Nanobody replacements against a Hyphomicrobiales thioesterase domain-containing protein

The target is a thioesterase domain-containing protein from Hyphomicrobiales.

Target sequence: MSTHSFPVRIYYEDTDFSGYVYHAAYLKFFERGRTEFLRDLGIHHFKLIEDGVAFAVRKMEIDFLGAAKIDDLLTVETKVAEATPVRLVLDQTIMREETVLTKARVLVVAIKTSGGPVRLPAGLRALLQGES

Starting nanobody, numbered sequentially along the chain: QVQLVESGGGLVQAGGSLRLSCAASGLTVSDNTMGWFRQAPGKEREFVAAIFRGGATNYADSVKGRFTISRDNSKNTQYLQMNSLKPEDTAVYYCAATKKNFTIEAEEYDYWGQGTQVTVSS

Backbone model:
Amino acid sequence: MSTHSFPVRIYYEDTDFSGYVYHAAYLKFFERGRTEFLRDLGIHHFKLIEDGVAFAVRKMEIDFLGAAKIDDLLTVETKVAEATPVRLVLDQTIMREETVLTKARVLVVAIKTSGGPVRLPAGLRALLQGES
Amino acid sequence: QVQLVESGGGLVQAGGSLRLSCAASGLTVSDNTMGWFRQAPGKEREFVAAIFRGGATNYADSVKGRFTISRDNSKNTQYLQMNSLKPEDTAVYYCAATKKNFTIEAEEYDYWGQGTQVTVSS
């Protein structure tokens, strides 16, 4: 139910010669949003790696709806659409104030750092789906 | 050689509070998933709360908002603060530990305490 929010300021490095944010930069903003969402739940990428597990993005679907420019302050919103033993689906939105600029649906899987898939534990799924 | 020793149980009236402690030896609480389970007479053992490696916590729906799990690494002890207690919270409460992370299934916990009785009178 709850939606996580993470602020991103647009810097010169995020733009291309048109003066607008280059479309590939939004993927980085989405990644930062996902990382901070997990961090707020107590889930840290580096600790997962110590346990031999990593999250990998399997698929992203992205709609580019509006442009951002230098000095814009954007909000990356993240919420869980689905968490099963085999996959995590996140819905993410990048907004300037109340205007939606970019939407993504992100399919995440857990993998062993040694190779091969790993199932999402029940406690991890519970944290992702409904914790305060 | 691992020991988990619960304390702090007892009799309390509905609406009251208790704090359970689980002192650990032979393992480090911050290196393990630490959990609380409870078993009422004639019922199966049920999950109450866990604090995972890394500090994330999880609660059964029946206790969410009333119970708080925590740990004190300097004392190698985990705690369960139980507020707004109800008669249905009456059970033996067990401290449990495992190296597995993010688990809330009793079958995946390797070490168990002896249990402490909590009785909530109406």
């Amino acid at each position: 139910m709850s939606t996580h929010s993470f602020p991103v300021r647009i810097y010169y490095e995020d733009t291309d010669f048109s003066g607008y944010v280059y479309h590939a930069a939004y993927l980085k903003f989405f990644e930062r949003g996902r990382t901070e969402f997990l961090r707020d739940l107590g889930i840290h990428h580096f600790k997962l790696i110590e346990d031999g597990v990593a999250f990998a993005v399997r698929k992203m679907e992205i709609d580019f709806l509006g442009a951002a420019k230098i000095d814009d302050l954007l909000t990356v919103e993240t919420k869980v659409a689905e968490a099963t033993p085999v996959r995590l689906v996140l819905d993410q939105t990048i907004m300037r104030e109340e205007t939606v600029l970019t939407k993504a649906r992100v399919l995440v899987v857990a993998i062993k750092t040694s190779g091969g898939p790993v199932r999402l534990p029940a406690g991890l799924r519970a944290l992702l789906q409904g914790e305060s | 050689q691992v020991q988990l020793v619960e304390s702090g149980g007892g009799l309390v009236q509905a609406g009251g509070s208790l704090r359970l402690s689980c002192a650990a030896s032979g393992l480090t609480v911050s290196d393990n998933t630490m959990g609380w389970f409870r078993q009422a007479p004639g019922k199966e053992r049920e999950f109450v709360a866990a604090i995972f490696r890394g500090g994330a916590t999880n609660y059964a729906d029946s206790v969410k908002g009333r119970f708080t799990i925590s740990r004190d690494n300097s004392k190698n002890t985990q705690y369960l603060q139980m507020n707004s207690l109800k008669p249905e919270d009456t059970a033996v409460y067990y401290c449990a530990a495992t190296k597995k992370n993010f688990t809330i299934e009793a079958e995946e916990y390797d070490y168990w305490g002896q249990g402490t009785q909590v009785t909530v009178s109406s």

Every structure and outcome here is a model's prediction, and none comes from a lab measurement.

Trial 1 changes the nanobody's Phe52 to Asn and Asn58 to Asp, both in CDR2. Predicted binding is weaker than for the starting design, which is the first parent. In that parent, Phe52 rests against Gly123 and Leu127 on a target helix, while Asn58 only grazes that helix and the target's Glu131. The variant cannot be placed reliably, so its contacts are unknown. Losing a hydrophobic ring and putting an acid near Glu131 could each contribute.

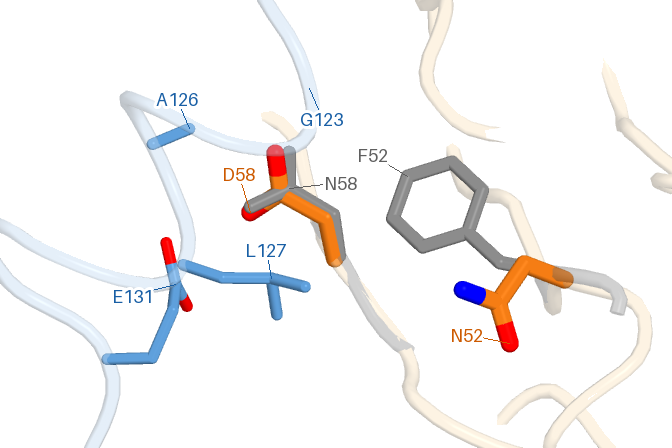
Phe52 to Asn and Asn58 to Asp, overlaid on the parent's pose near target Gly123, Ala126, Leu127 and Glu131, with old side chains gray, new ones orange and target residues blue. Only one of the repeated predictions is pictured each time, with dashes for its possible hydrogen bonds; only those that persist from model to model count as bonds in the text.

Trial 2 makes the CDR2 replacements Arg53 to Lys and Tyr59 to His. This variant is expected to be a stronger binder and becomes the parent. Lys53 keeps the salt bridge that arginine makes with the target's Asp51. Tyr59 has no consistent partner, whereas His59 lies against Ser132 at the end of the target chain and hydrogen bonds to its backbone, including a bond between the two main chains. That new attachment is the likelier source of the gain, although neither replacement is tested alone.

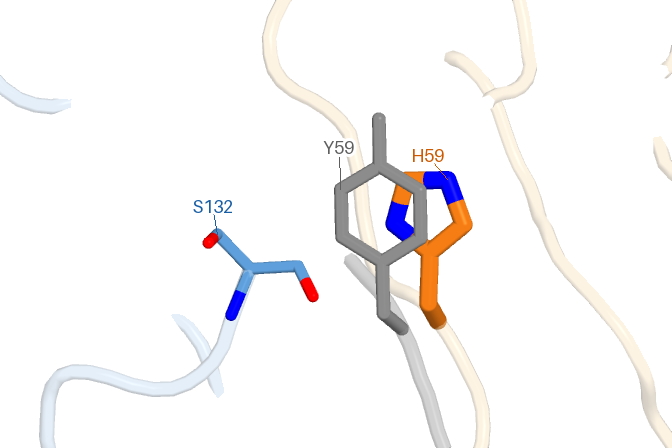
Tyr59 to His, shown with target Ser132.

Trial 3 combines Thr57 to Arg in CDR2 with Phe102 to Asp in CDR3. Predicted affinity is much lower, and the parent stays. Thr57 only skims the target's Leu127, Glu131 and Ser132. Phe102, however, sits among the target's Ile43, Leu48, Pro121, Leu124 and Leu127, and its backbone hydrogen bonds to that of Gly123. No dependable pose emerges for the variant. A short, charged aspartate is a poor match for such a greasy patch, which makes it the main suspect, though Arg57 may share the blame.

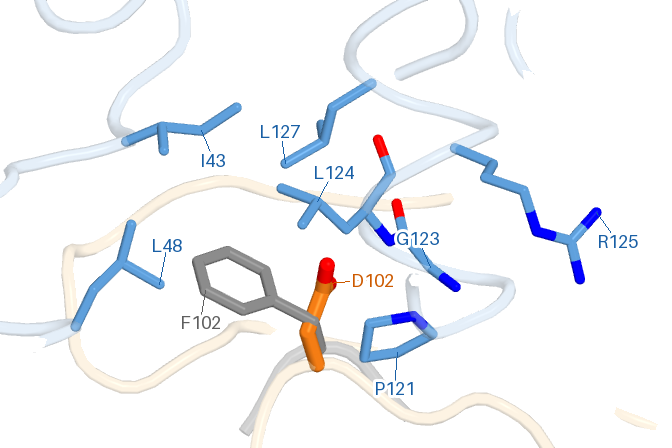
Phe102 to Asp, overlaid on the parent's pose with target Ile43, Leu48, Pro121, Gly123, Leu124, Arg125 and Leu127.

In trial 4, Gly54 to Arg in CDR2 comes with Asn101 to Tyr in CDR3. The pair is predicted to be strongly deleterious and is dropped. Both original residues sit at the edge of contact, Gly54 by the target's Gly42 and His44, and Asn101 by its Asp51 and Pro121. The model cannot settle on a placement for the variant. Both new side chains are much larger, so crowding is plausible, but it cannot be pinned on either one.

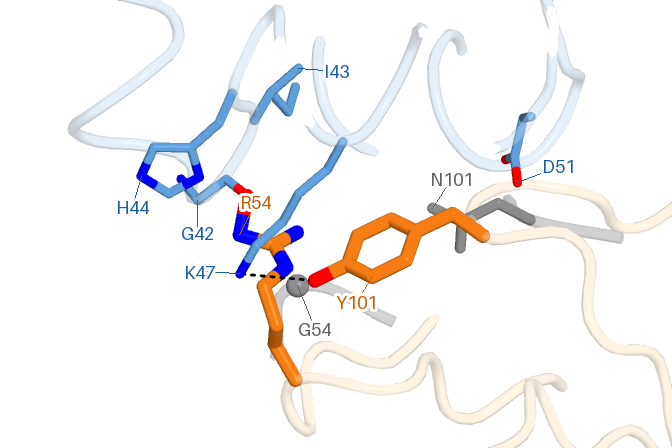
Asn101 to Tyr and Gly54 to Arg, shown with target Gly42, Ile43, His44, Lys47 and Asp51.

Trial 5 tries Gly54 to Ala with Thr57 to Met. The combination is predicted to be neutral, so the parent is unchanged. Ala54 still only brushes the target's Gly42 and His44, and Met57 stays as loosely associated with Leu127, Glu131 and Ser132 as threonine is. The longer side chain apparently finds nothing more to hold.

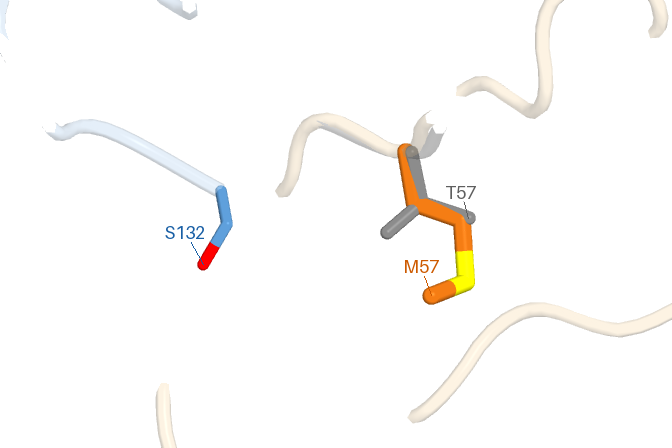
Thr57 to Met, shown with target Ser132.

Trial 6 pairs Gly54 to Ala with Ile104 to Leu in CDR3. Predicted binding is stronger, and both replacements go into the parent. This time Ala54 settles against the target's Gly42. Where the parent's Ile104 leans on the target's Ala122, Leu104 covers Gly123 too. Leucine branches farther from the backbone, which may help it lie across these small helix residues. Since Ala54 brings no gain alongside Met57, Leu104 is a tempting explanation, but the two may work together.

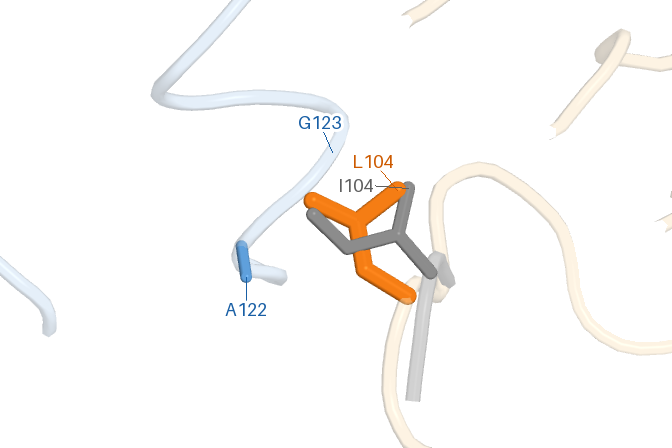
Ile104 to Leu, shown with target Ala122 and Gly123.

Trial 7 makes a single replacement, Phe102 to Lys. The result is expected to be a far weaker binder and is discarded. The parent's ring nestles against the target's Ile43, Pro121, Gly123, Leu124 and Leu127, while the lysine variant has no trustworthy pose. Here the loss belongs to position 102 alone. Taken with the aspartate in trial 3, it suggests that this patch needs a broad hydrophobic surface and has no use for a charge of either sign.

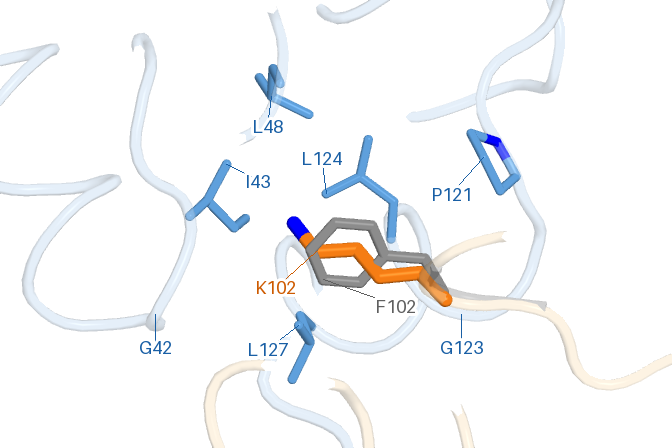
Phe102 to Lys, overlaid on the parent's pose with target Gly42, Ile43, Leu48, Pro121, Gly123, Leu124 and Leu127.

Trial 8 changes Phe52 to His and Asn58 to Tyr. Predicted affinity is far lower, and neither replacement is kept. In the parent, Phe52 covers the target's Gly123 and Leu127, and Asn58 lightly touches Ala126, Glu131 and Ser132. The variant's position on the target is uncertain. Histidine keeps a ring but is more polar, and tyrosine adds bulk beside the target's tail. As in trial 1, both positions change together, so the importance of Phe52 remains an inference.

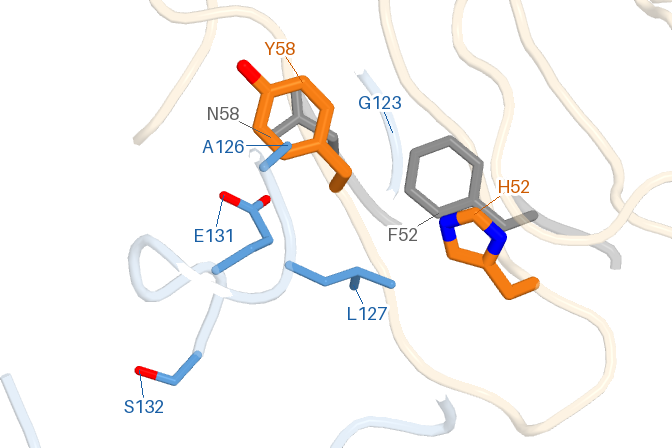
Asn58 to Tyr and Phe52 to His, shown with target Gly123, Ala126, Leu127, Glu131 and Ser132.

Trial 9 introduces Ala54 to Asp and His59 to Asp. Predicted binding is much weaker, so the parent stands. Asp54 actually makes more contact than alanine, keeping the target's Gly42, reaching Lys47 and hydrogen bonding to His44. Asp59 still touches the target's Ser132 but loses the hydrogen bonds that histidine has to its backbone. That loss may outweigh the new contacts, or the cost of stripping water from Asp54 may make it a liability too.

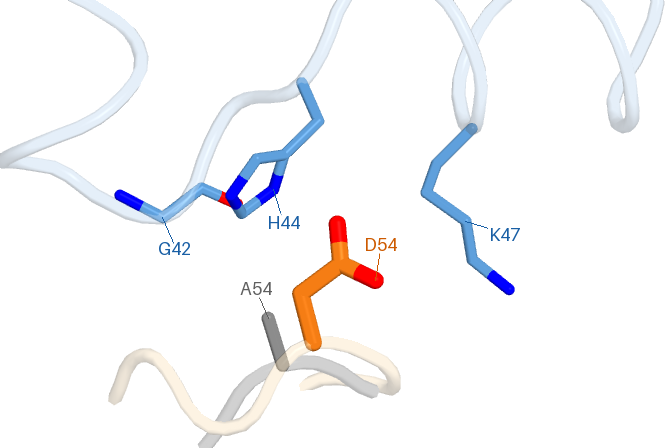
Ala54 to Asp, shown with target Gly42, His44 and Lys47.

Trial 10 changes only Leu104 to Tyr. This is predicted to be highly deleterious, and leucine stays. Leu104 fits against the target's Ala122 and Gly123, whereas the tyrosine variant yields no reliable arrangement. Those small residues let the binder come close to the helix, probably too close to accommodate a long, rigid ring.

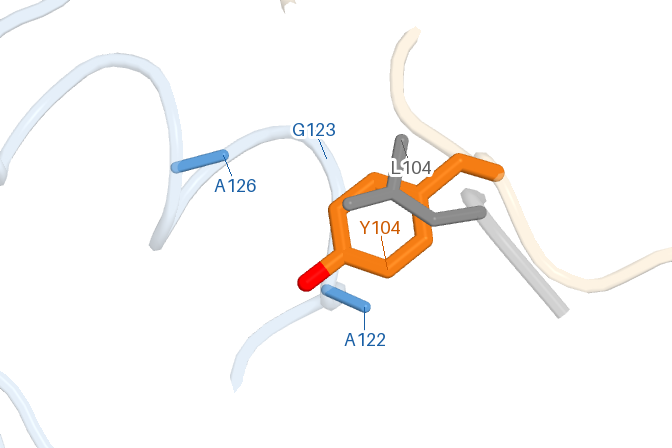
Leu104 to Tyr, shown with target Ala122, Gly123 and Ala126.

Trial 11 replaces Asn101 with Asp. Predicted affinity is higher, making this the new parent. Asn101 has only glancing contact with the target's Asp51 and Pro121. Asp101 sits close to Asp51, a pairing of like charges that should be unfavorable, so its own contacts do not explain the gain. The neighboring Phe102 does regain contact with the target's Leu48, which hints at a helpful adjustment of CDR3.

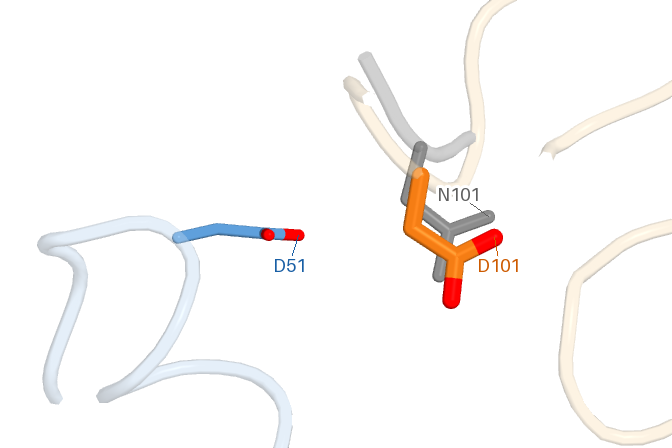
Asn101 to Asp, shown with target Asp51.

Trial 12 brings together Ala54 to Glu and Thr57 to Gln. The variant is expected to be a weaker binder and is set aside. Glu54 gives up alanine's contact with the target's Gly42, lying against His44 and forming a salt bridge with Lys47 instead. Gln57 remains as peripheral as threonine. An exposed salt bridge often adds little, and it may not repay the lost fit at Gly42, though an effect of Gln57 cannot be excluded.

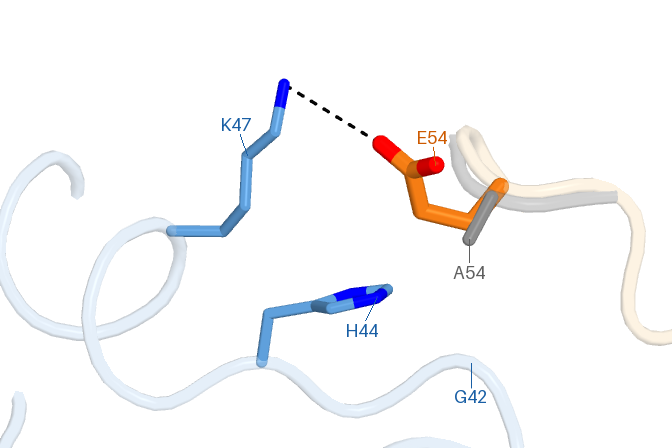
Ala54 to Glu, shown with target Gly42, His44 and Lys47.

Trial 13 tests Leu104 to Gly. Predicted binding is far weaker, and the parent is retained. Glycine has no side chain to lay on the target's Ala122 and Gly123, and the model finds no convincing pose. It may also make CDR3 floppier. With tyrosine faring poorly as well, the position appears to need a medium-sized aliphatic residue.

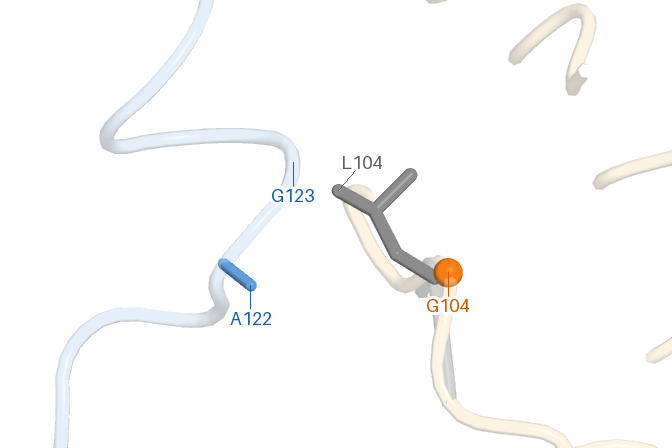
Leu104 to Gly, overlaid on the parent's pose with target Ala122 and Gly123.

Trial 14 lengthens Asp101 to Glu. The replacement is predicted to be strongly deleterious and is not carried forward. Glu101 makes only slight contact with the target's Asp51, and the close approach of like charges is gone, so the contacts do not account for the drop. Negative charge alone evidently is not enough, and the shorter aspartate may better support the loop's shape.

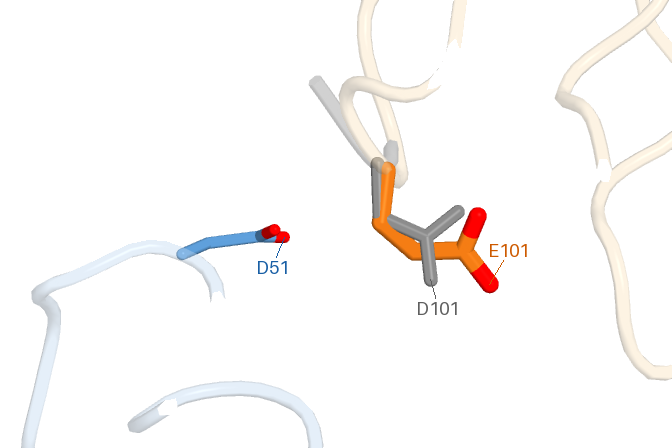
Asp101 to Glu, shown with target Asp51.

Trial 15 makes the CDR3 replacements Phe102 to Trp and Thr103 to Ile. Predicted affinity is higher, and both are kept. Trp102 preserves the contacts with the target's Leu48, Pro121, Gly123 and Leu124 and the backbone hydrogen bond to Gly123, but no longer meets Ile43 or Leu127. Ile103 just reaches the target's Pro121, where threonine has no stable contact. Elsewhere, the binder's Phe52 leaves Leu127, Lys53 loses its salt bridge to Asp51, and Asp101 is no longer close to that same acid. The larger ring or the eased repulsion might outweigh the lost contacts, but the credit cannot be divided between the replacements.

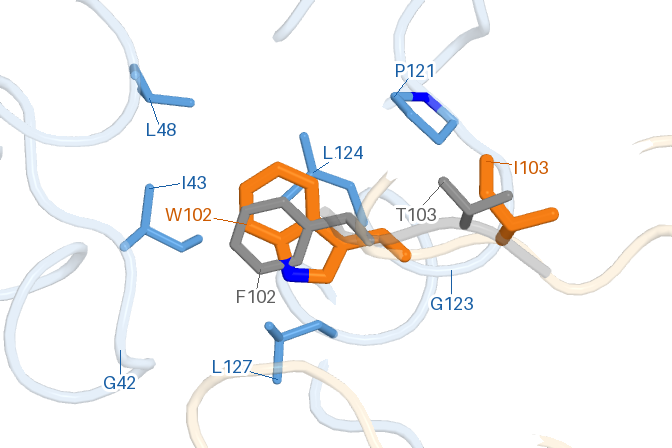
Phe102 to Trp and Thr103 to Ile, shown with target Gly42, Ile43, Leu48, Pro121, Gly123, Leu124 and Leu127.

That last variant is the best overall, with a confidently modelled interface and much stronger predicted binding than the starting design. It carries Arg53 to Lys, Gly54 to Ala, Tyr59 to His, Asn101 to Asp, Phe102 to Trp, Thr103 to Ile and Ile104 to Leu.

Final nanobody: QVQLVESGGGLVQAGGSLRLSCAASGLTVSDNTMGWFRQAPGKEREFVAAIFKAGATNHADSVKGRFTISRDNSKNTQYLQMNSLKPEDTAVYYCAATKKDWILEAEEYDYWGQGTQVTVSS

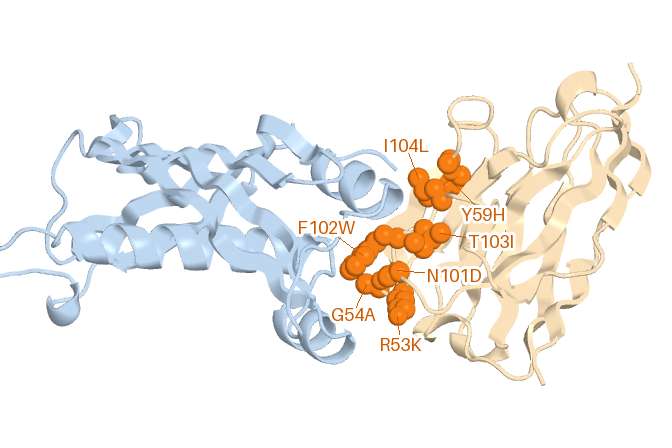
The whole final complex, with the target pale blue, the binder pale orange and side chains that differ from the start as orange spheres.

For this target, the predictions favor hydrophobic coverage of the helix running from Ala122 to Leu127, together with nearby Pro121 and Leu48. On the binder, that means a large aromatic at 102, with its backbone bonded to the target's Gly123, and a leucine-sized side chain at 104. Phe52 and Ala56 cover the target's Gly123 and Leu127 respectively. Around this core, the favored designs have a small Ala54 against the target's Gly42, His59 hydrogen bonded to the backbone of its Ser132, and a short Asp101.

The predictions argue against a charge at binder position 102, tyrosine or glycine at 104, and glutamate at 101. With less certainty, because they come in pairs, they also disfavor polar replacements at 52, charged ones at 54 and aspartate at 59. Peripheral salt bridges look like a poor priority, since the variant that gains one to the target's Lys47 is predicted to bind more weakly, and the best design does without the one to Asp51.